The target is an HPr family phosphocarrier protein from Enterobacteriaceae.

Target sequence: MPTQISYTQDIILPNEHGLHARPATALVKLIKTFTSEIMISNLNGSGDNVNGRSMMKVVALGVKKGHCMRFTATGEDAQQAIETIAKEIENGLGE

Starting antibody Fv, numbered sequentially along each chain: VH: EVQLQQSGAELVKPGASVKLSCTASGFDNDVPFMHWVKQRPEQGLEWIGRILLEGDDIKYDPKFQGKATITADTSSNSAYLQLSSLTSEDTAVYYCSRTGVRMYLKYWGQGTLVTVSA VL: DIQMTQSPSSLSASLGGKVTITCKASQDVYHNLAWYQHKPGKGPRLLIHYASSLQPGIPSRFSGSGSGRDYSFSISNLEPEDIATYYCLQYYYLYTFGGGTKLEIK

Modelled complex:
Amino acid sequence: MPTQISYTQDIILPNEHGLHARPATALVKLIKTFTSEIMISNLNGSGDNVNGRSMMKVVALGVKKGHCMRFTATGEDAQQAIETIAKEIENGLGE
Amino acid sequence: EVQLQQSGAELVKPGASVKLSCTASGFDNDVPFMHWVKQRPEQGLEWIGRILLEGDDIKYDPKFQGKATITADTSSNSAYLQLSSLTSEDTAVYYCSRTGVRMYLKYWGQGTLVTVSA
Amino acid sequence: DIQMTQSPSSLSASLGGKVTITCKASQDVYHNLAWYQHKPGKGPRLLIHYASSLQPGIPSRFSGSGSGRDYSFSISNLEPEDIATYYCLQYYYLYTFGGGTKLEIK
């Protein structure tokens, strides 16, 4: 099997009220613009790795301000996806 | 813009303890891990540990466990590095540093020189 | 813990030239690698994060690349102000600096 390059980055959520429906929607919509598989876990929560395209599962991660999210992307646009996601989270996901 | 102001130089005797401070200002919507980094004369940089200013998430490089104690005071936006049982190997410049939401060390203080001399 | 091996420990190069510094990790760090410039009397200066992402305000003659365990940092068109010590930092699991590379301009 060819080795796929995996991109992993830990990102702290800055949003005062956590990753509630509004910023979660912005994040999921952004993830859907990429072809890579993007998985998210809350390192301050259960650690369960969820599909970033699933709004229900992303909200269920329970990410609060200061929580560390682990993003793992695999696919041809994975590097661009990780960098774009990191920038949008730095900017507060529309908040 | 985040700015990190460190306490002044220290001249201390072997066997004593010292406590260094680092005060952050200018951050907004930030989640602050404060880090401490050591540089001995003519040596490289060594990561000591980090603390989340608003919590109990403290991590150390194993090399510094027992030597270094990192604490924080959220009301003053400050982190502290206490060094115990000082020896000549503790003579160094100590930097504080702070991450943004991405985990690399982005903001740096000016450094504090600690000199351990008999 | 992750070990970082930085090579070479020192370099001497001519103005206008190009130098390359490498860091090898003991395990995959998934691009969680940064490069710093450090001059005496000052705090370290972040140049590159995430293996290849140039910080705002850093000249494009600085570059980084790599994946897995193997990472490289280059300076082209060397200038006198580039005299410094350069460090890699892995930040995937805890934090580990490379041993540093002293750059001199001859």
């Amino acid at each position: 099997m060819p080795t796929q390059i995996s991109y992993t980055q830990d990102i702290i959520l800055p949003n005062e009220h956590g990753l509630h429906a509004r910023p979660a929607t912005a994040l999921v919509k952004l993830i859907k613009t990429f072809t890579s598989e993007i998985m998210i876990s809350n390192l301050n929560g259960s650690g369960d790795n969820v599909n970033g395209r699933s709004m229900m599962k992303v909200v269920a991660l329970g990410v609060k301000k200061g929580h560390c999210m682990r993003f793992t992307a695999t696919g041809e646009d994975a590097q661009q996806a990780i960098e774009t996601i990191a920038k949008e989270i730095e900017n507060g996901l529309g908040e | 813009e985040v700015q990190l102001q460190q306490s002044g130089a220290e001249l201390v005797k072997p066997g004593a303890s010292v406590k260094l401070s680092c005060t952050a200002s200018g951050f907004d919507n930030d989640v602050p891990f404060m880090h401490w980094v050591k540089q001995r004369p003519e040596q490289g940089l060594e990561w000591i540990g980090r603390i989340l200013l608003e919590g109990d998430d403290i991590k150390y490089d194993p090399k510094f466990q027992g030597k270094a104690t990192i604490t924080a005071d959220t009301s003053s936006n400050s982190a502290y590095l206490q060094l115990s049982s000082l020896t000549s190997e503790d003579t160094a410049v100590y930097y504080c540093s702070r991450t943004g939401v991405r985990m690399y060390l982005k903001y740096w203080g000016q450094g504090t020189l600690v000199t351990v001399s008999a | 813990d992750i070990q970082m091996t930085q090579s070479p420990s020192s370099l001497s190069a001519s103005l206008g030239g190009k130098v390359t510094i490498t860091c090898k990790a003991s395990q995959d760090v998934y691009h969680n690698l940064a490069w710093y410039q450090h001059k005496p009397g000052k705090g370290p200066r972040l140049l590159i994060h995430y293996a290849s992402s140039l910080q705002p305000g850093i000249p494009s003659r600085f570059s980084g690349s790599g994946s897995g365990r193997d990472y490289s940092f280059s300076i082209s068109n060397l200038e006198p102000e580039d005299i410094a010590t350069y460090y890699c930092l892995q930040y995937y699991y805890l934090y580990t600096f490379g041993g540093g590379t002293k750059l001199e301009i001859k």

All structures and binding effects described here were predicted by computation, and none was measured.

The first design combined heavy-chain V31E with light-chain Y92R. V31, in CDR-H1, had packed against target I12, K65 and G66, and Y92, in CDR-L3, against target R70. It scored far below the starting design and gave no reliable pose. Burying a carboxylate or placing arginine beside arginine could each have been costly, but the pair could not be separated.

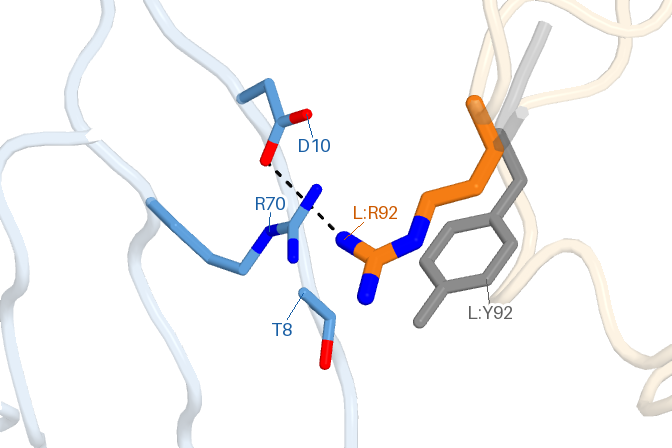
Light-chain Y92R near target T8, D10 and R70, with the old side chain gray, the new one orange and target residues blue. These views use one predicted model apiece and draw its polar contacts as dashes; the discussion ignores those that don't recur across predictions.

Heavy-chain M103Q changed a CDR-H3 residue that lay across the target strand at D10 and I12. The result fell below the starting design, which remained the working design. Glutamine kept only the I12 contact, and its polar amide was probably a poorer partner for that isoleucine than methionine had been.

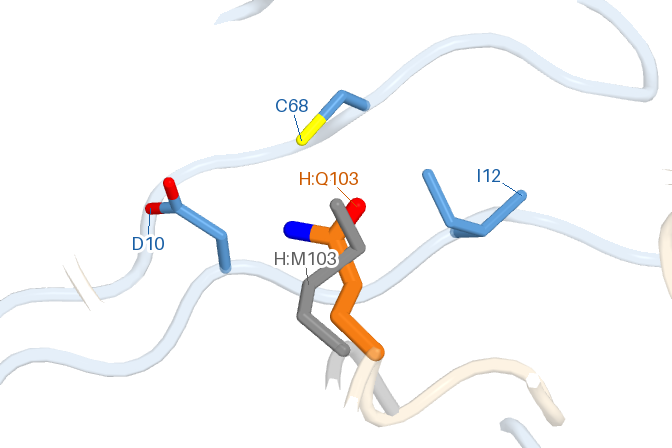
Heavy-chain M103Q with target D10, I12 and C68.

Light-chain H31Y and N32S were made together in CDR-L1, where H31 had rested on target Y7 and N32 had hydrogen-bonded to the backbone of target T8. This design scored far below the working design. Its pose was uncertain, so although serine may have been too short to reach T8, neither substitution could be singled out.

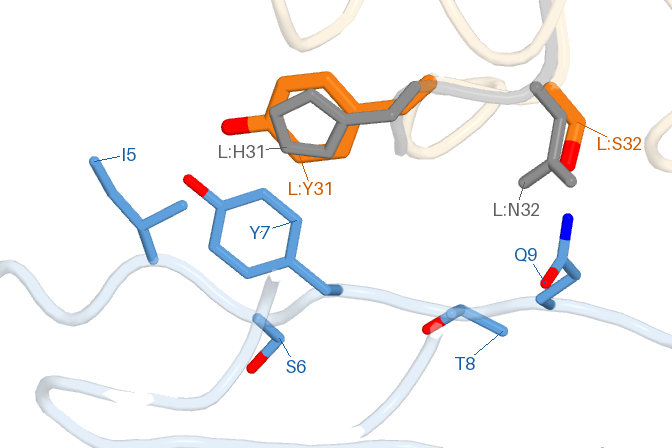
Light-chain H31Y and N32S along target residues I5 to Q9.

Heavy-chain R102K exchanged one positive residue for another at a CDR-H3 position that touched A86 on the target helix. It scored below the working design. Lysine retained A86 and formed a salt bridge with target E90, and heavy-chain M103 reached target C68, but light-chain S53 lost its hydrogen bond to target E83. The new salt bridge apparently did not make up for what was lost.

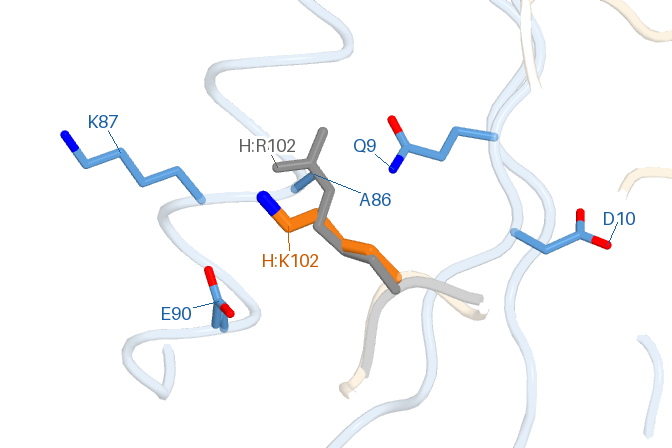
Heavy-chain R102K with target A86, K87 and E90.

Light-chain S52N replaced a CDR-L2 serine that had hydrogen-bonded to target Q79. The design came in below the working design. Asparagine only grazed Q79, suggesting that the longer side chain could not reproduce the geometry of the serine's bond.

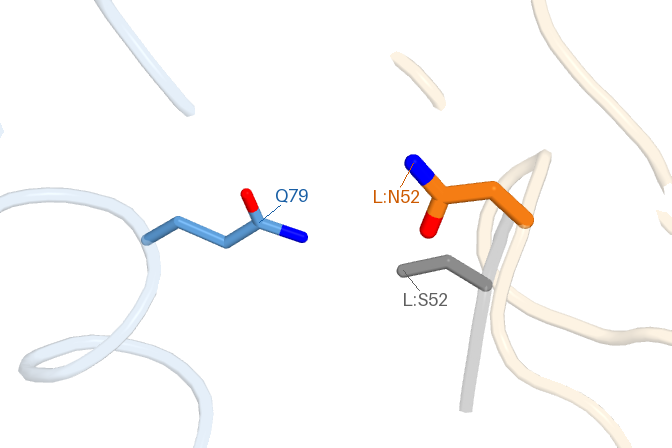
Light-chain S52N beside target Q79.

Heavy-chain V31I and R102W altered the valine against target I12, K65 and G66 and the arginine against target A86. Together they scored far below the working design. No dependable complex was predicted. Added bulk at either site might have been responsible.

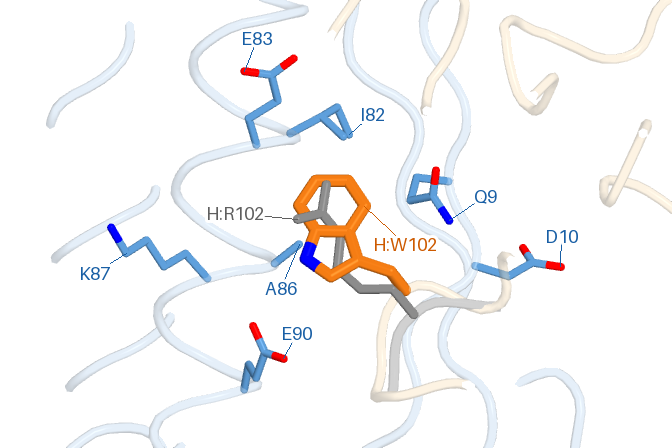
Heavy-chain R102W with target Q9, D10, E83, A86 and E90.

Heavy-chain V31H put an imidazole in place of the valine on target I12, K65 and G66, and scored below the working design. Histidine held no consistent contact with the target. Heavy-chain R102 gained a backbone hydrogen bond with target Q9, but heavy-chain D30 came near the like-charged target E90. The larger, more polar residue seemed to have shifted the pose.

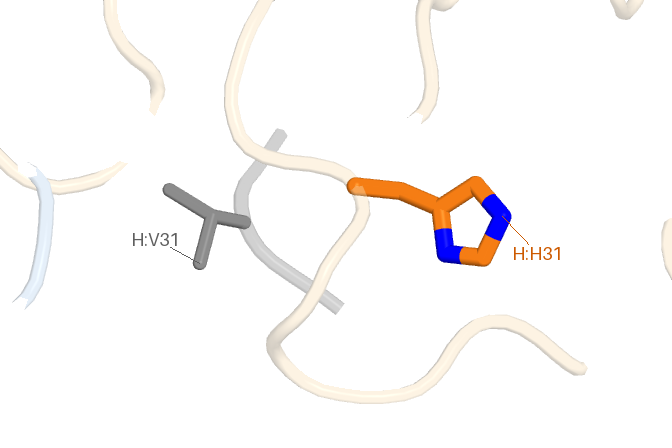
Heavy-chain V31H, with the old binder overlaid on the new pose and no target residue near enough to draw.

Heavy-chain V101P changed a CDR-H3 residue that packed against target I11, I12, P14 and E90 and shared a backbone-to-backbone hydrogen bond with I12. It ranked below the working design. Proline preserved that bond and the E90 contact but gave up the other packing, and light-chain S53 lost its bond to target E83. New contacts with target N44, C68 and R70 elsewhere apparently could not offset the loss of hydrophobic packing.

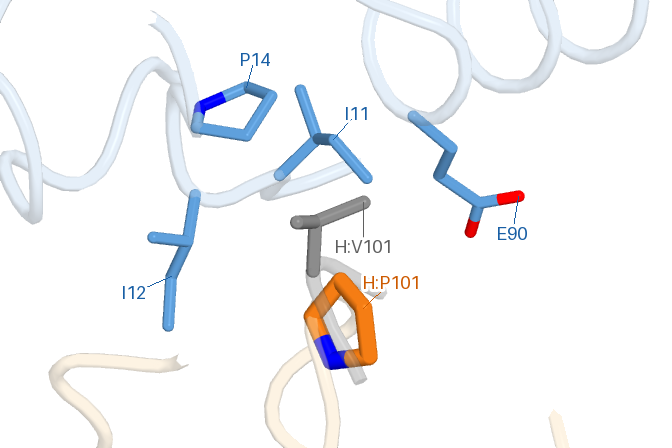
Heavy-chain V101P with target I11, I12, P14 and E90.

Heavy-chain V31Y placed a large aromatic residue where valine had met target I12, K65 and G66. This design landed far below the working design. Tyrosine touched the same residues, but heavy-chain V101 lost target P14. The contacts hardly explained so large a drop, though crowding would fit the other variants at position 31.

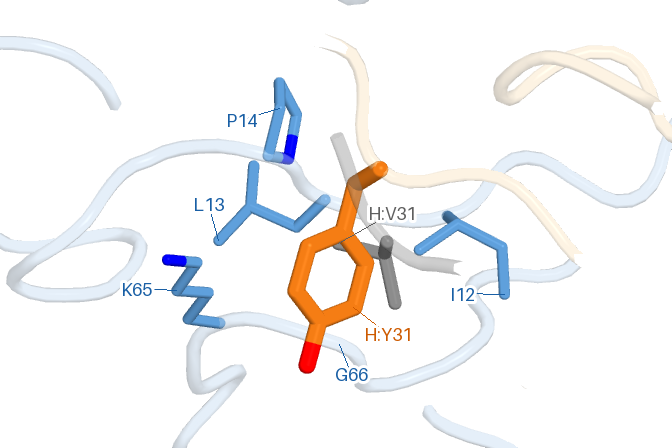
Heavy-chain V31Y with target I12, P14, K65 and G66.

Heavy-chain R102L removed the charge from the residue resting on target A86. It scored level with the working design and was not kept. Leucine packed against both A86 and target I11, which suggested that nonpolar contact could stand in for arginine here.

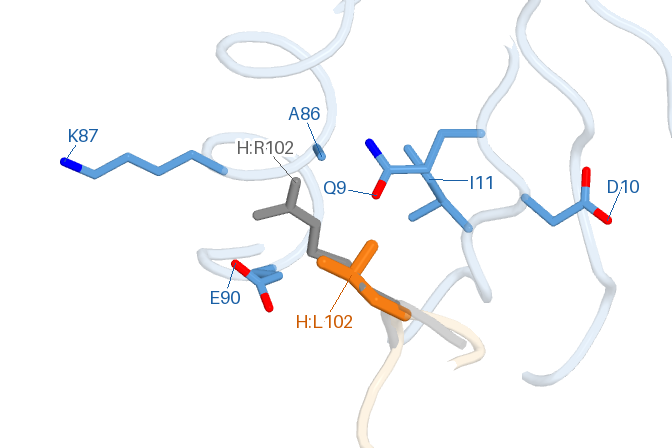
Heavy-chain R102L with target I11, A86 and E90.

Light-chain N32M replaced the asparagine bonded to the backbone of target T8. The design scored far below the working design. Methionine packed on target D10 instead, heavy-chain M103 gained target C68, and light-chain S53 lost its bond to target E83. The exposed backbone of the strand probably needed a polar partner, which methionine could not supply.

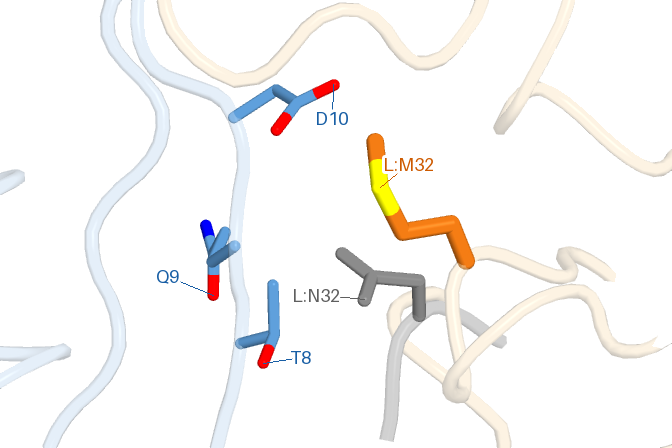
Light-chain N32M with target T8, Q9 and D10.

Heavy-chain R102N shortened the side chain that had touched target A86, and the design fell below the working design. Asparagine merely brushed target Q9, D10, I11, A86 and E90. It likely offered neither the reach of arginine nor the nonpolar surface of leucine.

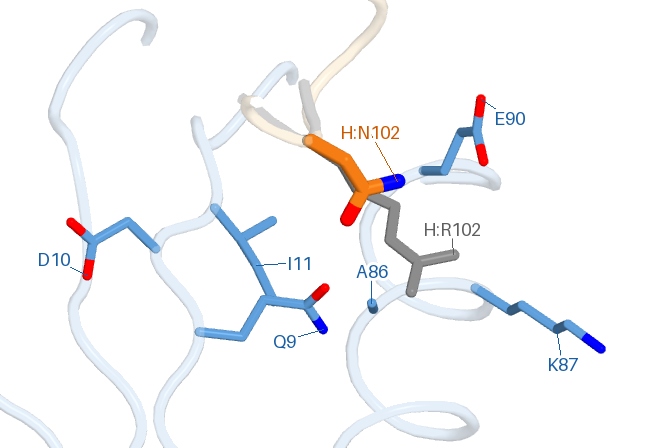
Heavy-chain R102N among target Q9, D10, I11, A86 and E90.

Light-chain H31F exchanged the histidine on target Y7 for a nonpolar ring. It scored above the working design and took its place. Phenylalanine kept Y7 and also reached I5 in the adjoining target loop. The wider hydrophobic contact probably outweighed the loss of the bond between light-chain S53 and target E83.

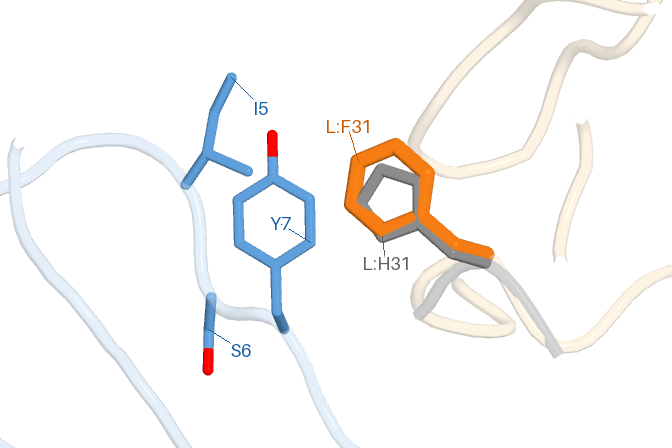
Light-chain H31F with target I5, S6 and Y7.

Light-chain Y92G removed a side chain that now packed on target T8. The result was far below the working design. Glycine made a backbone hydrogen bond with target R70, but the T8 packing disappeared, as did the contact between heavy-chain V31 and target K65. The ring had probably both covered the strand and steadied CDR-L3.

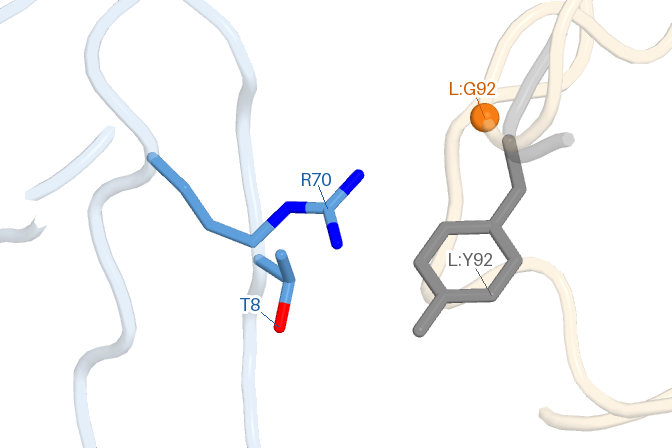
Light-chain Y92G with target T8 and R70.

Light-chain F31L and S53Q changed the ring on target I5 and Y7 and a CDR-L2 serine that by then had no stable contact. The pair scored far below the working design. Leucine held only Y7, glutamine scarcely met target Q79, and light-chain Y30 lost target S6. Thinner CDR-L1 packing was a plausible cause, though S53Q may have contributed.

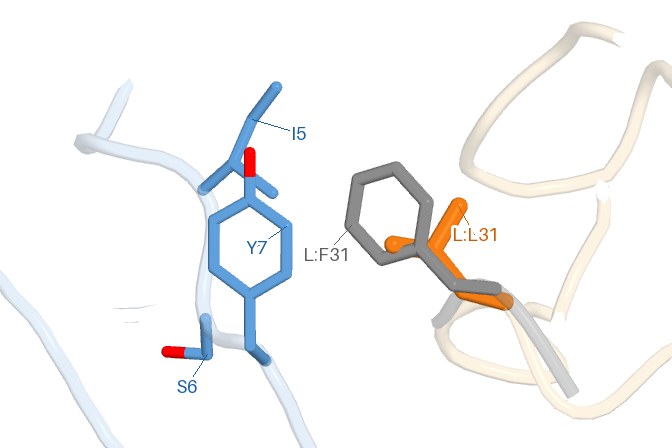
Light-chain F31L with target I5, S6 and Y7.

Heavy-chain E54L, in CDR-H2, was paired with light-chain S53T. Neither original residue had touched the target consistently. This design scored above the working design, and both substitutions were carried forward. Leucine packed on target K65, presumably along its aliphatic stem, and heavy-chain D30 formed a salt bridge with the same lysine, while threonine made no lasting contact. The new contacts pointed to E54L, but it was never tried alone.

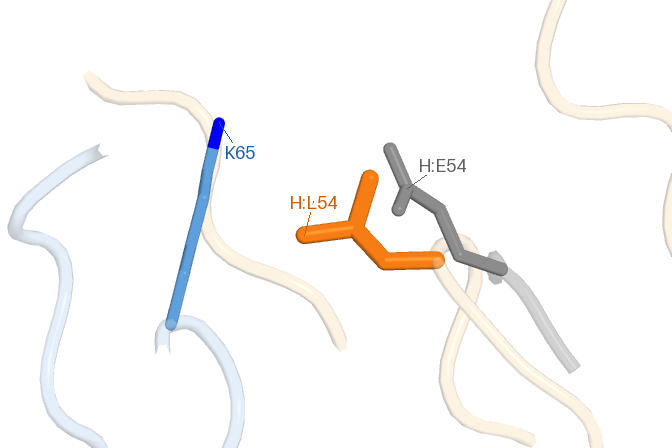
Heavy-chain E54L beside target K65.

Heavy-chain V101L lengthened the residue that packed on target I11, I12, P14 and E90 and bonded to the I12 backbone. Scoring above the working design, it became the new one. Leucine kept all those contacts, and light-chain Y92 gained a hydrogen bond to target R70, while heavy-chain R102 left target A86 and light-chain Y50 left target I82. Leucine may have filled the site more completely than valine or proline.

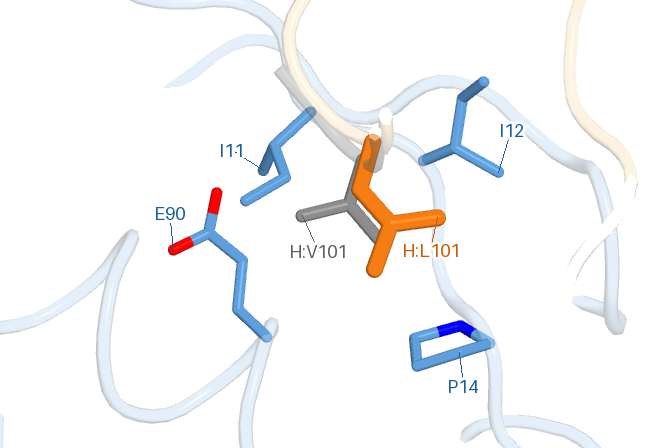
Heavy-chain V101L with target I11, I12, P14 and E90.

Heavy-chain R102Y was combined with light-chain N32F. R102 now formed salt bridges with target E83 and E90, and N32 still bonded to the backbone of target T8. The design scored far below the working design and yielded no trustworthy pose. Both substitutions removed polar pairings and added bulk, so either could have been the cause.

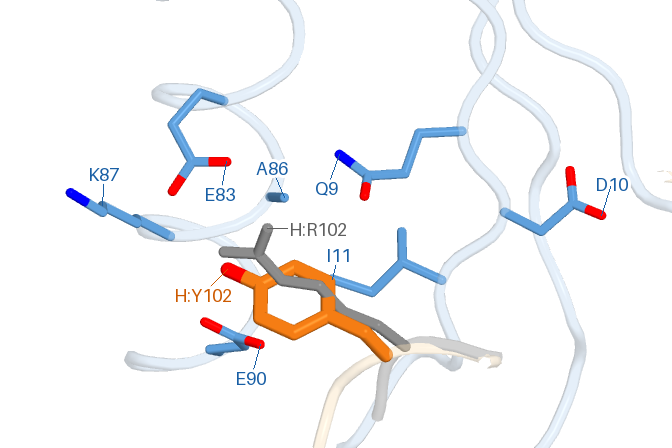
Heavy-chain R102Y overlaid on the earlier design's pose, with target E83, A86 and E90.

The best design carried heavy-chain E54L and V101L with light-chain H31F and S53T. It scored far above the starting design, and its interface was predicted with confidence.

Final sequence: VH: EVQLQQSGAELVKPGASVKLSCTASGFDNDVPFMHWVKQRPEQGLEWIGRILLLGDDIKYDPKFQGKATITADTSSNSAYLQLSSLTSEDTAVYYCSRTGLRMYLKYWGQGTLVTVSA VL: DIQMTQSPSSLSASLGGKVTITCKASQDVYFNLAWYQHKPGKGPRLLIHYASTLQPGIPSRFSGSGSGRDYSFSISNLEPEDIATYYCLQYYYLYTFGGGTKLEIK

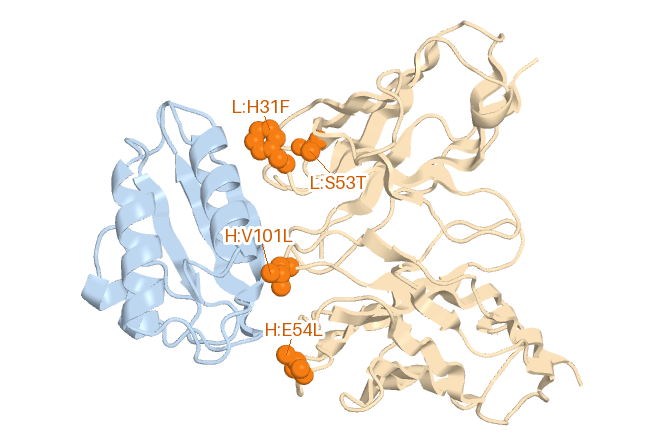
The final complex, with the target pale blue, the binder pale orange and side chains that differ from the start as orange spheres.

The predictions favored a binder that covered the target strand from Y7 to I12 with nonpolar side chains while hydrogen-bonding to its backbone. At the I12 end, that meant heavy-chain F33 and M103 on I12, and leucine at heavy-chain 101, bonded to the I12 backbone and packed against target I11, P14 and E90. At the other end, it meant light-chain N32 and Y50 bonded to the target T8 backbone, with light-chain aromatics around them: Y30 on target S6 and T8, F31 on target I5 and Y7, and Y92 on target T8 and R70.

At the edges, the favored design placed heavy-chain L52 and L54 on target G66 and K65, and heavy-chain D57 within hydrogen-bonding reach of target N44. Heavy-chain R102 paired with target E83 and E90, although leucine had done as well there in an earlier design.

The predictions disfavored histidine or tyrosine at heavy-chain 31, proline at 101, lysine or asparagine at 102, and glutamine at 103. In the light chain, they argued against trading the N32 hydrogen bond for packing, stripping the ring from Y92, or lengthening S52 to asparagine.